Substitutions in a nanobody designed against a CENP-V/GFA domain-containing protein

The target was a CENP-V/GFA domain-containing protein from Gammaproteobacteria.

Target sequence: MDSYDGNCGCGKVTFSLSLPKLLHQYSPRKCDCDFCVARDIAYLSDPEGLLDIECSEPLDVQRQGSDQAEFVSCPHCKSVIAATFQAREKRVGAVNAALLQARSALGESMVVSPKVLTPAQKVARWQTLWLTVKMPGGARR

Starting nanobody, numbered sequentially along the chain: QVQLVESGGGLVQAEGSLRLSCLVSGDTSKVVFLGWYRQAPGKQREFVARIDPKDRTKYADSVRGRFTISKDNSKKTLYLQMGSLQPEDTAVYYCRLLRRDDYWGQGTQVTVSS

All structures were computer models of the nanobody with its target, and all binding outcomes were predicted from them rather than measured.

Round 1 introduced F33Y in CDR1, which was predicted to leave the stability of the complex essentially unchanged. The binder's Phe33 had rested against target Asp52, and the added hydroxyl of tyrosine turned this into a hydrogen bond. Binder Val32 meanwhile lost contact with target Ser18. With no net benefit, the starting design remained the reference, the best design so far.

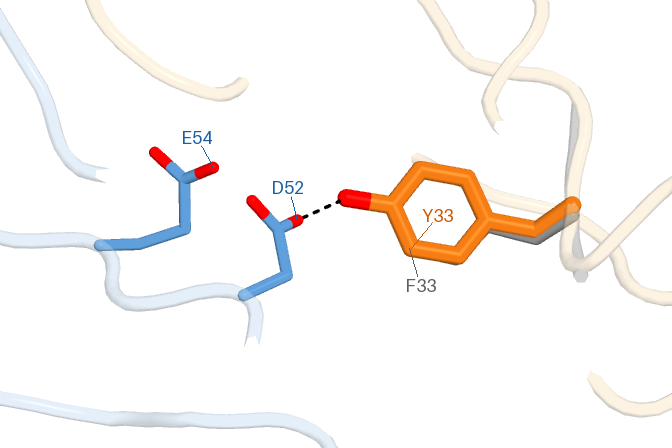
F33Y beside target Asp52 and Glu54, with the old side chain in gray, the new one in orange and target residues in blue. These views use one predicted model apiece and draw its polar contacts as dashes; the discussion ignores those that don't recur across predictions.

In round 2, L98R in CDR3 was predicted to stabilize the complex. Leu98 had lain against target Leu50 and Asp52. Arginine kept both contacts and added a salt bridge to Asp52, so it probably suited a site with a hydrophobic residue next to an acidic one. Elsewhere, binder Arg56 gained a hydrogen bond to the backbone of target Ser3, and binder Asp102 paired with target Lys134. The variant became the reference.

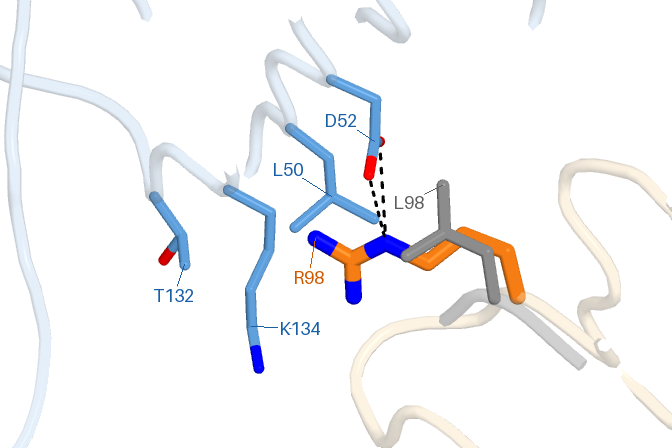
L98R with target Leu50, Asp52, Thr132 and Lys134.

K58F, the CDR2 substitution of round 3, was predicted to destabilize the complex severely. Lys58 had only grazed target Gln101, and the variant could not be placed reliably on the target. The loss of so marginal a contact did not explain the result, and the reference was retained.

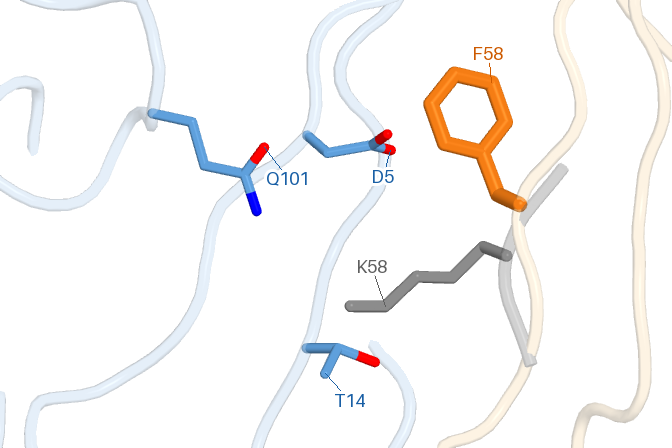
K58F with target Asp5, Thr14 and Gln101.

Round 4 tested D52N in CDR2, and the prediction was a more stable complex. Binder residue 52 made only faint contact with target Ser3 before and after. The gains lay nearby, where binder Phe33 met target Ser16 and binder Arg50 formed a hydrogen bond to the backbone of target Phe15. Removing a negative charge may have helped the loop settle against a strand bearing target Asp2 and Asp5. D52N was carried forward with L98R.

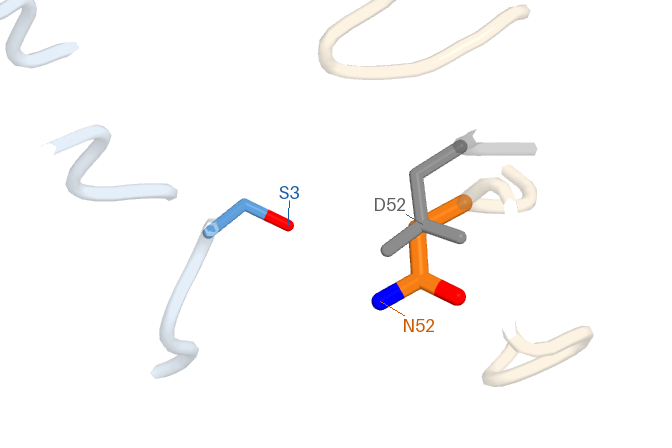
D52N beside target Ser3.

For V32I in round 5, no appreciable change in stability was predicted. The larger CDR1 side chain touched target Ser18 just as valine had, while binder Arg98 traded its contact with target Leu50 for one with Lys134. The extra carbon apparently found nothing useful to fill, and Val32 was kept.

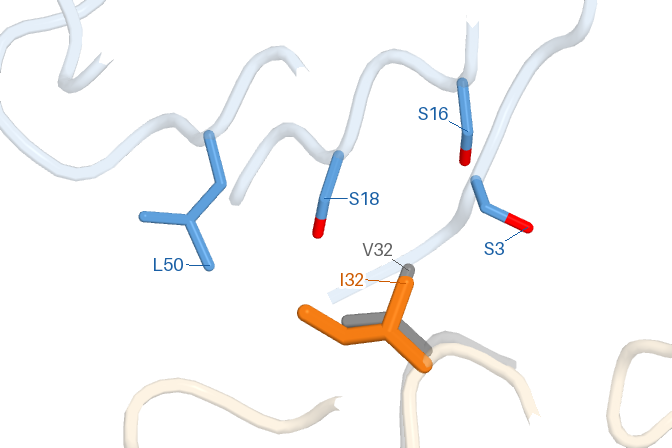
V32I with target Ser3, Ser16, Ser18 and Leu50.

Round 6 combined P53S + K58F in CDR2, a pair predicted to stabilize the complex. Pro53 had made no lasting contact, whereas serine brushed target Met1 and Asp2. Lys58 by then lay against target Asp5, and the broader phenylalanine ring covered Asp5, Thr14 and Gln101. Binder Val32 moved from target Ser18 to Met1, and framework residues Gln44 and Glu46 reached target Ser56.

Because K58F had been strongly unfavorable in round 3, its effect appeared to depend on its surroundings. Asn52, a loop freed of its proline, or both may have made room for the ring, but neither substitution of this pair could be credited alone. Both entered the reference.

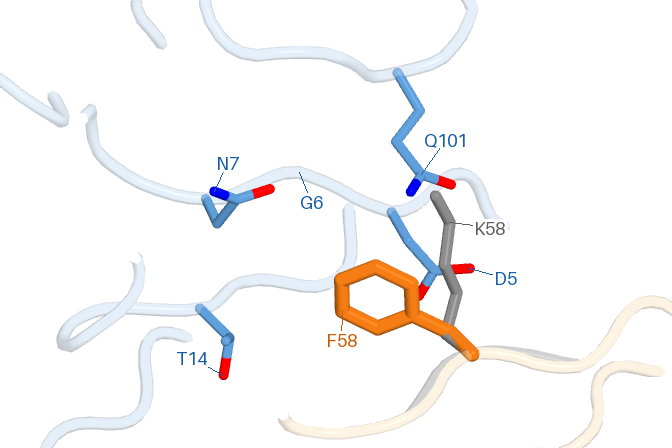
K58F with target Asp5, Gly6, Asn7, Thr14 and Gln101, the old binder overlaid on the new pose.

Round 7 restored two starting residues with F58K + R98L, which was predicted to destabilize the complex greatly. Of the target residues under the ring, Lys58 reached only Thr14. Leu98 lay against target Leu50, Asp52 and Lys134, which removed the like-charge approach to Lys134 but also the salt bridge to Asp52. Binder Phe33 lost target Ser16 as well. Either reversion could have contributed, and neither was adopted.

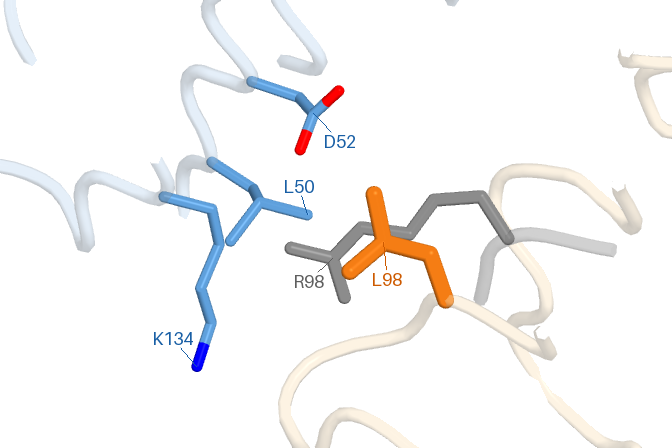
R98L with target Leu50, Asp52 and Lys134.

A less stable complex was predicted for R56K in round 8. In CDR2, Arg56 had formed a salt bridge with target Asp2 and a hydrogen bond to the backbone of Ser3, while lysine held no persistent contact. Binder Gln44 and Glu46 also left target Ser56. Since the charge was conserved, the reach and multiple hydrogen-bond donors of arginine were probably what mattered. Arg56 stayed.

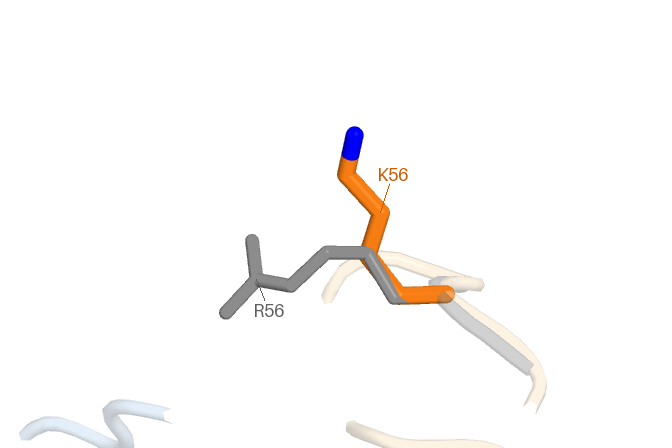
R56K, with the old binder overlaid on the new pose and no target residue near enough to be drawn.

In round 9, F33L was predicted to cause a large destabilization. Phe33 had sat against target Ser16, which leucine scarcely reached. Binder Arg50 also lost its salt bridge to target Glu54, and framework Phe47 lost target Thr14. Given that tyrosine had been tolerated in the starting design, an aromatic ring here seemed to support the surrounding interface. The reference was unchanged.

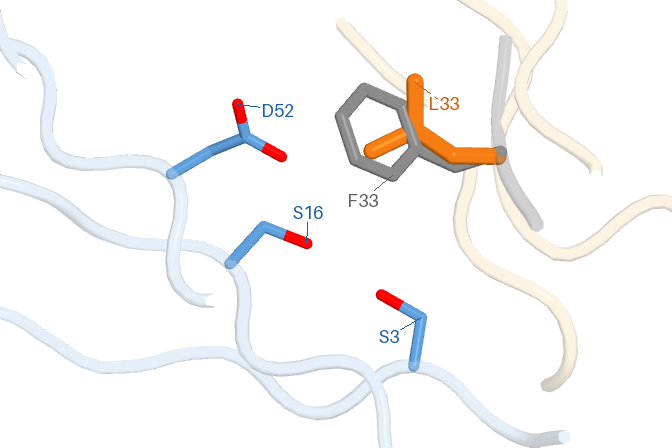
F33L with target Ser3, Ser16 and Asp52.

Round 10 paired R98L + D102E in CDR3 and was predicted to destabilize the complex. Leu98 again exchanged the salt bridge to target Asp52 for contacts with Leu50, Asp52 and Lys134. Binder Asp102 had paired with target Lys134, despite lying near the like-charged Asp52, but the longer glutamate found no stable partner. The lost ion pairs plausibly outweighed the relief of repulsion, and the variant was set aside.

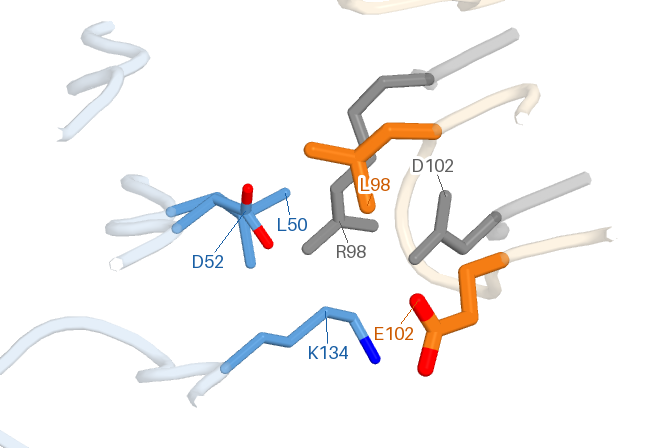
R98L + D102E with target Leu50, Asp52 and Lys134.

With R98Y in round 11, the complex was predicted to be far less stable, and no dependable binding arrangement emerged. Tyrosine could not reproduce the salt bridge from Arg98 to target Asp52, and its rigid ring may have fitted poorly where arginine and leucine had both been accommodated. Arg98 was retained.

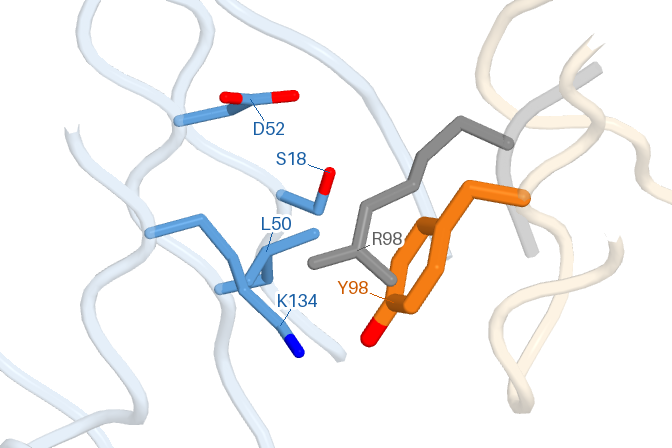
R98Y with target Ser18, Leu50, Asp52 and Lys134.

Round 12 applied F33L + F58I, for which strong destabilization was predicted. Branched aliphatic side chains replaced the rings that had covered target Ser16 and the patch of Asp5, Thr14 and Gln101, and the binder's position became uncertain. F33L alone had been similarly damaging, so the effect of Ile58 could not be judged. Both phenylalanines were kept.

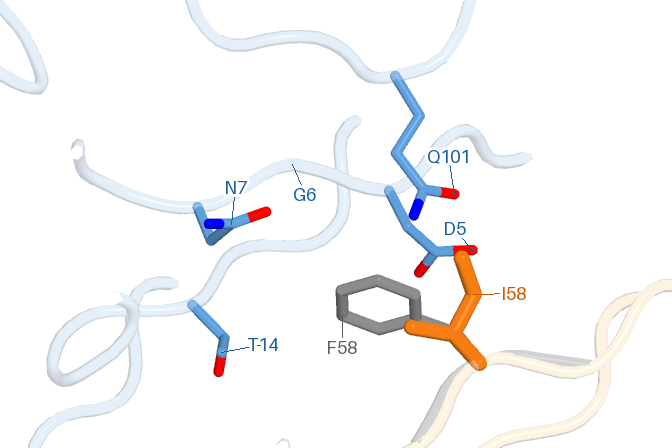
F58I with target Asp5, Gly6, Asn7, Thr14 and Gln101, the variant overlaid on the earlier design's pose.

S53G + R99M in round 13 was predicted neither to stabilize nor to destabilize the complex appreciably. Glycine gave up the light contact of Ser53 with target Met1 and Asp2, and Met99 in CDR3 skimmed target Leu50 as arginine had. Binder Lys54 and Arg96 gained salt bridges to target Asp2 and Glu54, respectively, while binder Arg100 lost its hydrogen bond to the backbone of target Glu48. Both substituted positions appeared peripheral, and the reference stood.

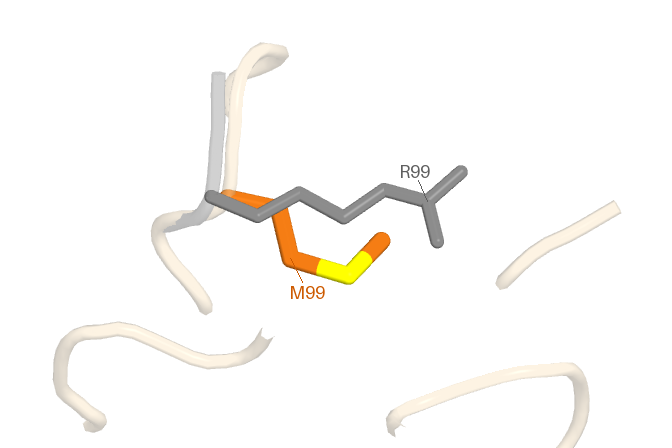
R99M, with no target residue near enough to be drawn.

In round 14, R50T in CDR2 was predicted to destabilize the complex sharply. Arg50 had formed salt bridges with target Asp5 and Glu54, donated a hydrogen bond to the backbone of Phe15 and rested on Ser16. Short, neutral threonine was unlikely to span that network, and the variant had no well-defined placement. It was not adopted.

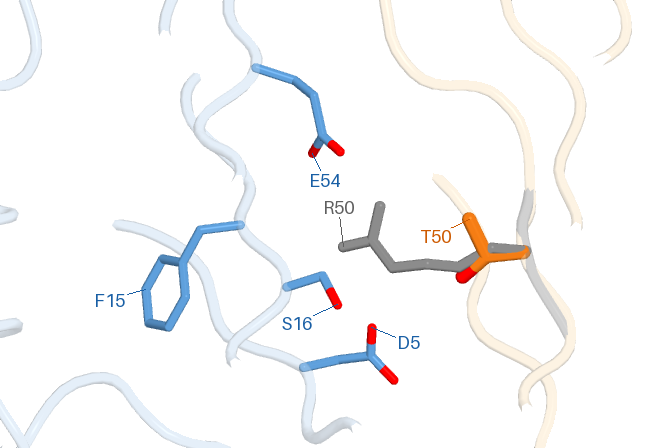
R50T with target Asp5, Phe15, Ser16 and Glu54, the variant overlaid on the earlier design's pose.

Round 15 examined F58R + R100Q, and the predicted effect was destabilizing. Arg58 stayed against target Asp5 and hydrogen-bonded to Gln101, but lacked the ring's contact with Thr14. In CDR3, Gln100 preserved the hydrogen bond to the backbone of target Glu48, though without a positive charge. Binder Gln44 and Glu46 lost target Ser56. The contacts pointed more toward position 58, but the substitutions were not separated, and neither was kept.

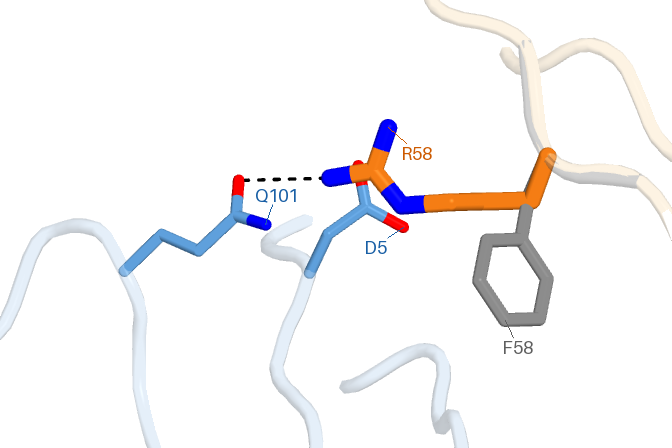
F58R with target Asp5 and Gln101, the old binder overlaid on the new pose.

R50H, in round 16, was predicted to destabilize the complex heavily and gave no trustworthy model of binding. Histidine can donate hydrogen bonds, but it is shorter than arginine and mostly uncharged at neutral pH. Together with R50T, this suggested that linking target Asp5 and Glu54 required a long, cationic side chain. Arg50 remained.

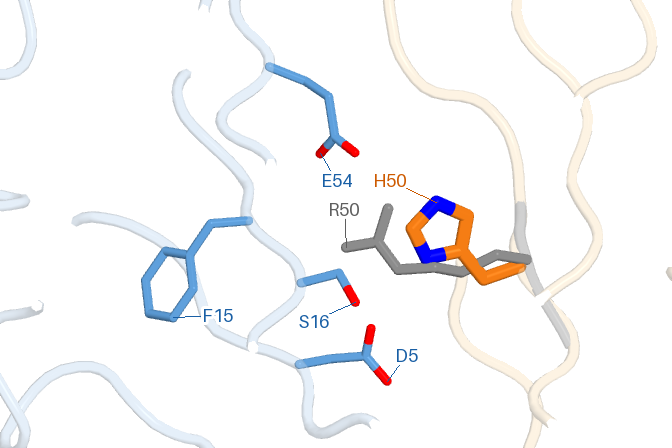
R50H with target Asp5, Phe15, Ser16 and Glu54, the variant overlaid on the earlier design's pose.

For N52E + R100L in round 17, the prediction was again a much less stable complex, with no settled orientation. In the reference, binder Asn52 hydrogen-bonded to target Asp2 and the backbone of Ser3. Glutamate returned a negative charge to this acidic neighborhood, and the leucine side chain could not replace the hydrogen bond from Arg100 to the backbone of target Glu48. Repulsion at position 52 would agree with round 4, although it was not isolated here. The pair was discarded.

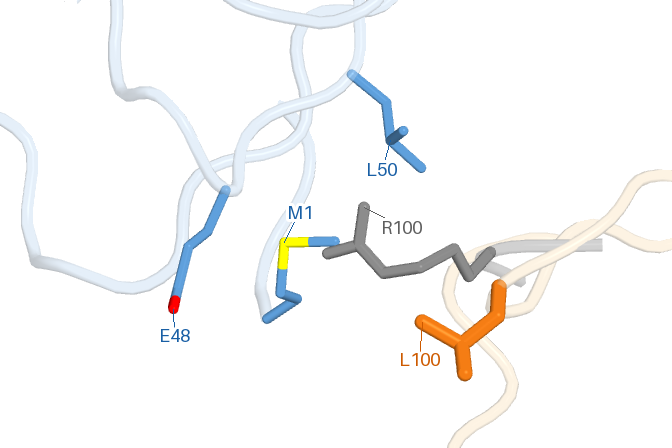
R100L with target Met1, Glu48 and Leu50, the variant overlaid on the earlier design's pose.

Round 18 introduced K54H + R98N, which was predicted to destabilize the complex to a large degree. Lys54 in CDR2 had lain against target Asp2, and Arg98 had paired with target Asp52. Both replacements were shorter and largely neutral, and the variant could not be positioned with confidence. Loss of positive charge near these acidic residues was a likely cause, though the share of each substitution was unknown.

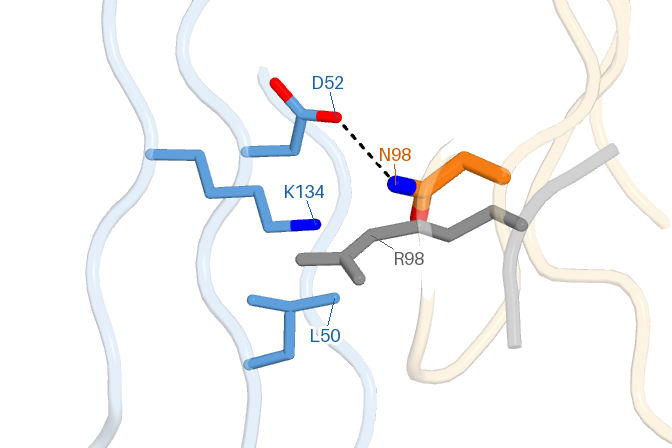
R98N with target Leu50, Asp52 and Lys134.

The best design overall was the reference from round 6, carrying D52N + P53S + K58F + L98R. It was predicted to form a far more stable complex than the starting nanobody, with a confidently modeled interface.

Final nanobody: QVQLVESGGGLVQAEGSLRLSCLVSGDTSKVVFLGWYRQAPGKQREFVARINSKDRTFYADSVRGRFTISKDNSKKTLYLQMGSLQPEDTAVYYCRLRRRDDYWGQGTQVTVSS

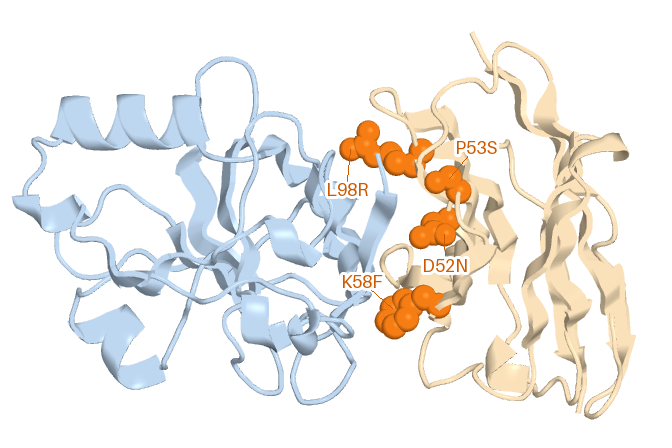
The whole final complex, with the target in pale blue, the binder in pale orange and side chains that differ from the start as orange spheres.

Overall, the predictions favored a binder that met the target's acidic residues with long, positively charged side chains. The clearest cases were binder Arg50 between target Asp5 and Glu54, Arg56 at target Asp2 and Ser3, and Arg98 alongside Arg96 at target Asp52. Binder position 52 was better as neutral asparagine than as aspartate. Aromatic rings were favored at position 33, over target Ser16, and at position 58, over target Asp5, Thr14 and Gln101, the latter only with Asn52 and a non-proline residue at 53 in place. Framework Tyr37 and Phe47 against target Glu54, Gln44 and Glu46 against target Ser56, and CDR3 Asp102 against target Lys134 also contributed contacts, but none was tested alone.

Binder positions 32, 53 and 99 tolerated modest changes. The predictions argued against replacing the key arginines, even with lysine at 56, against leucine at 33 or tyrosine at 98, and against placing a negative charge near the target's acidic N-terminal strand.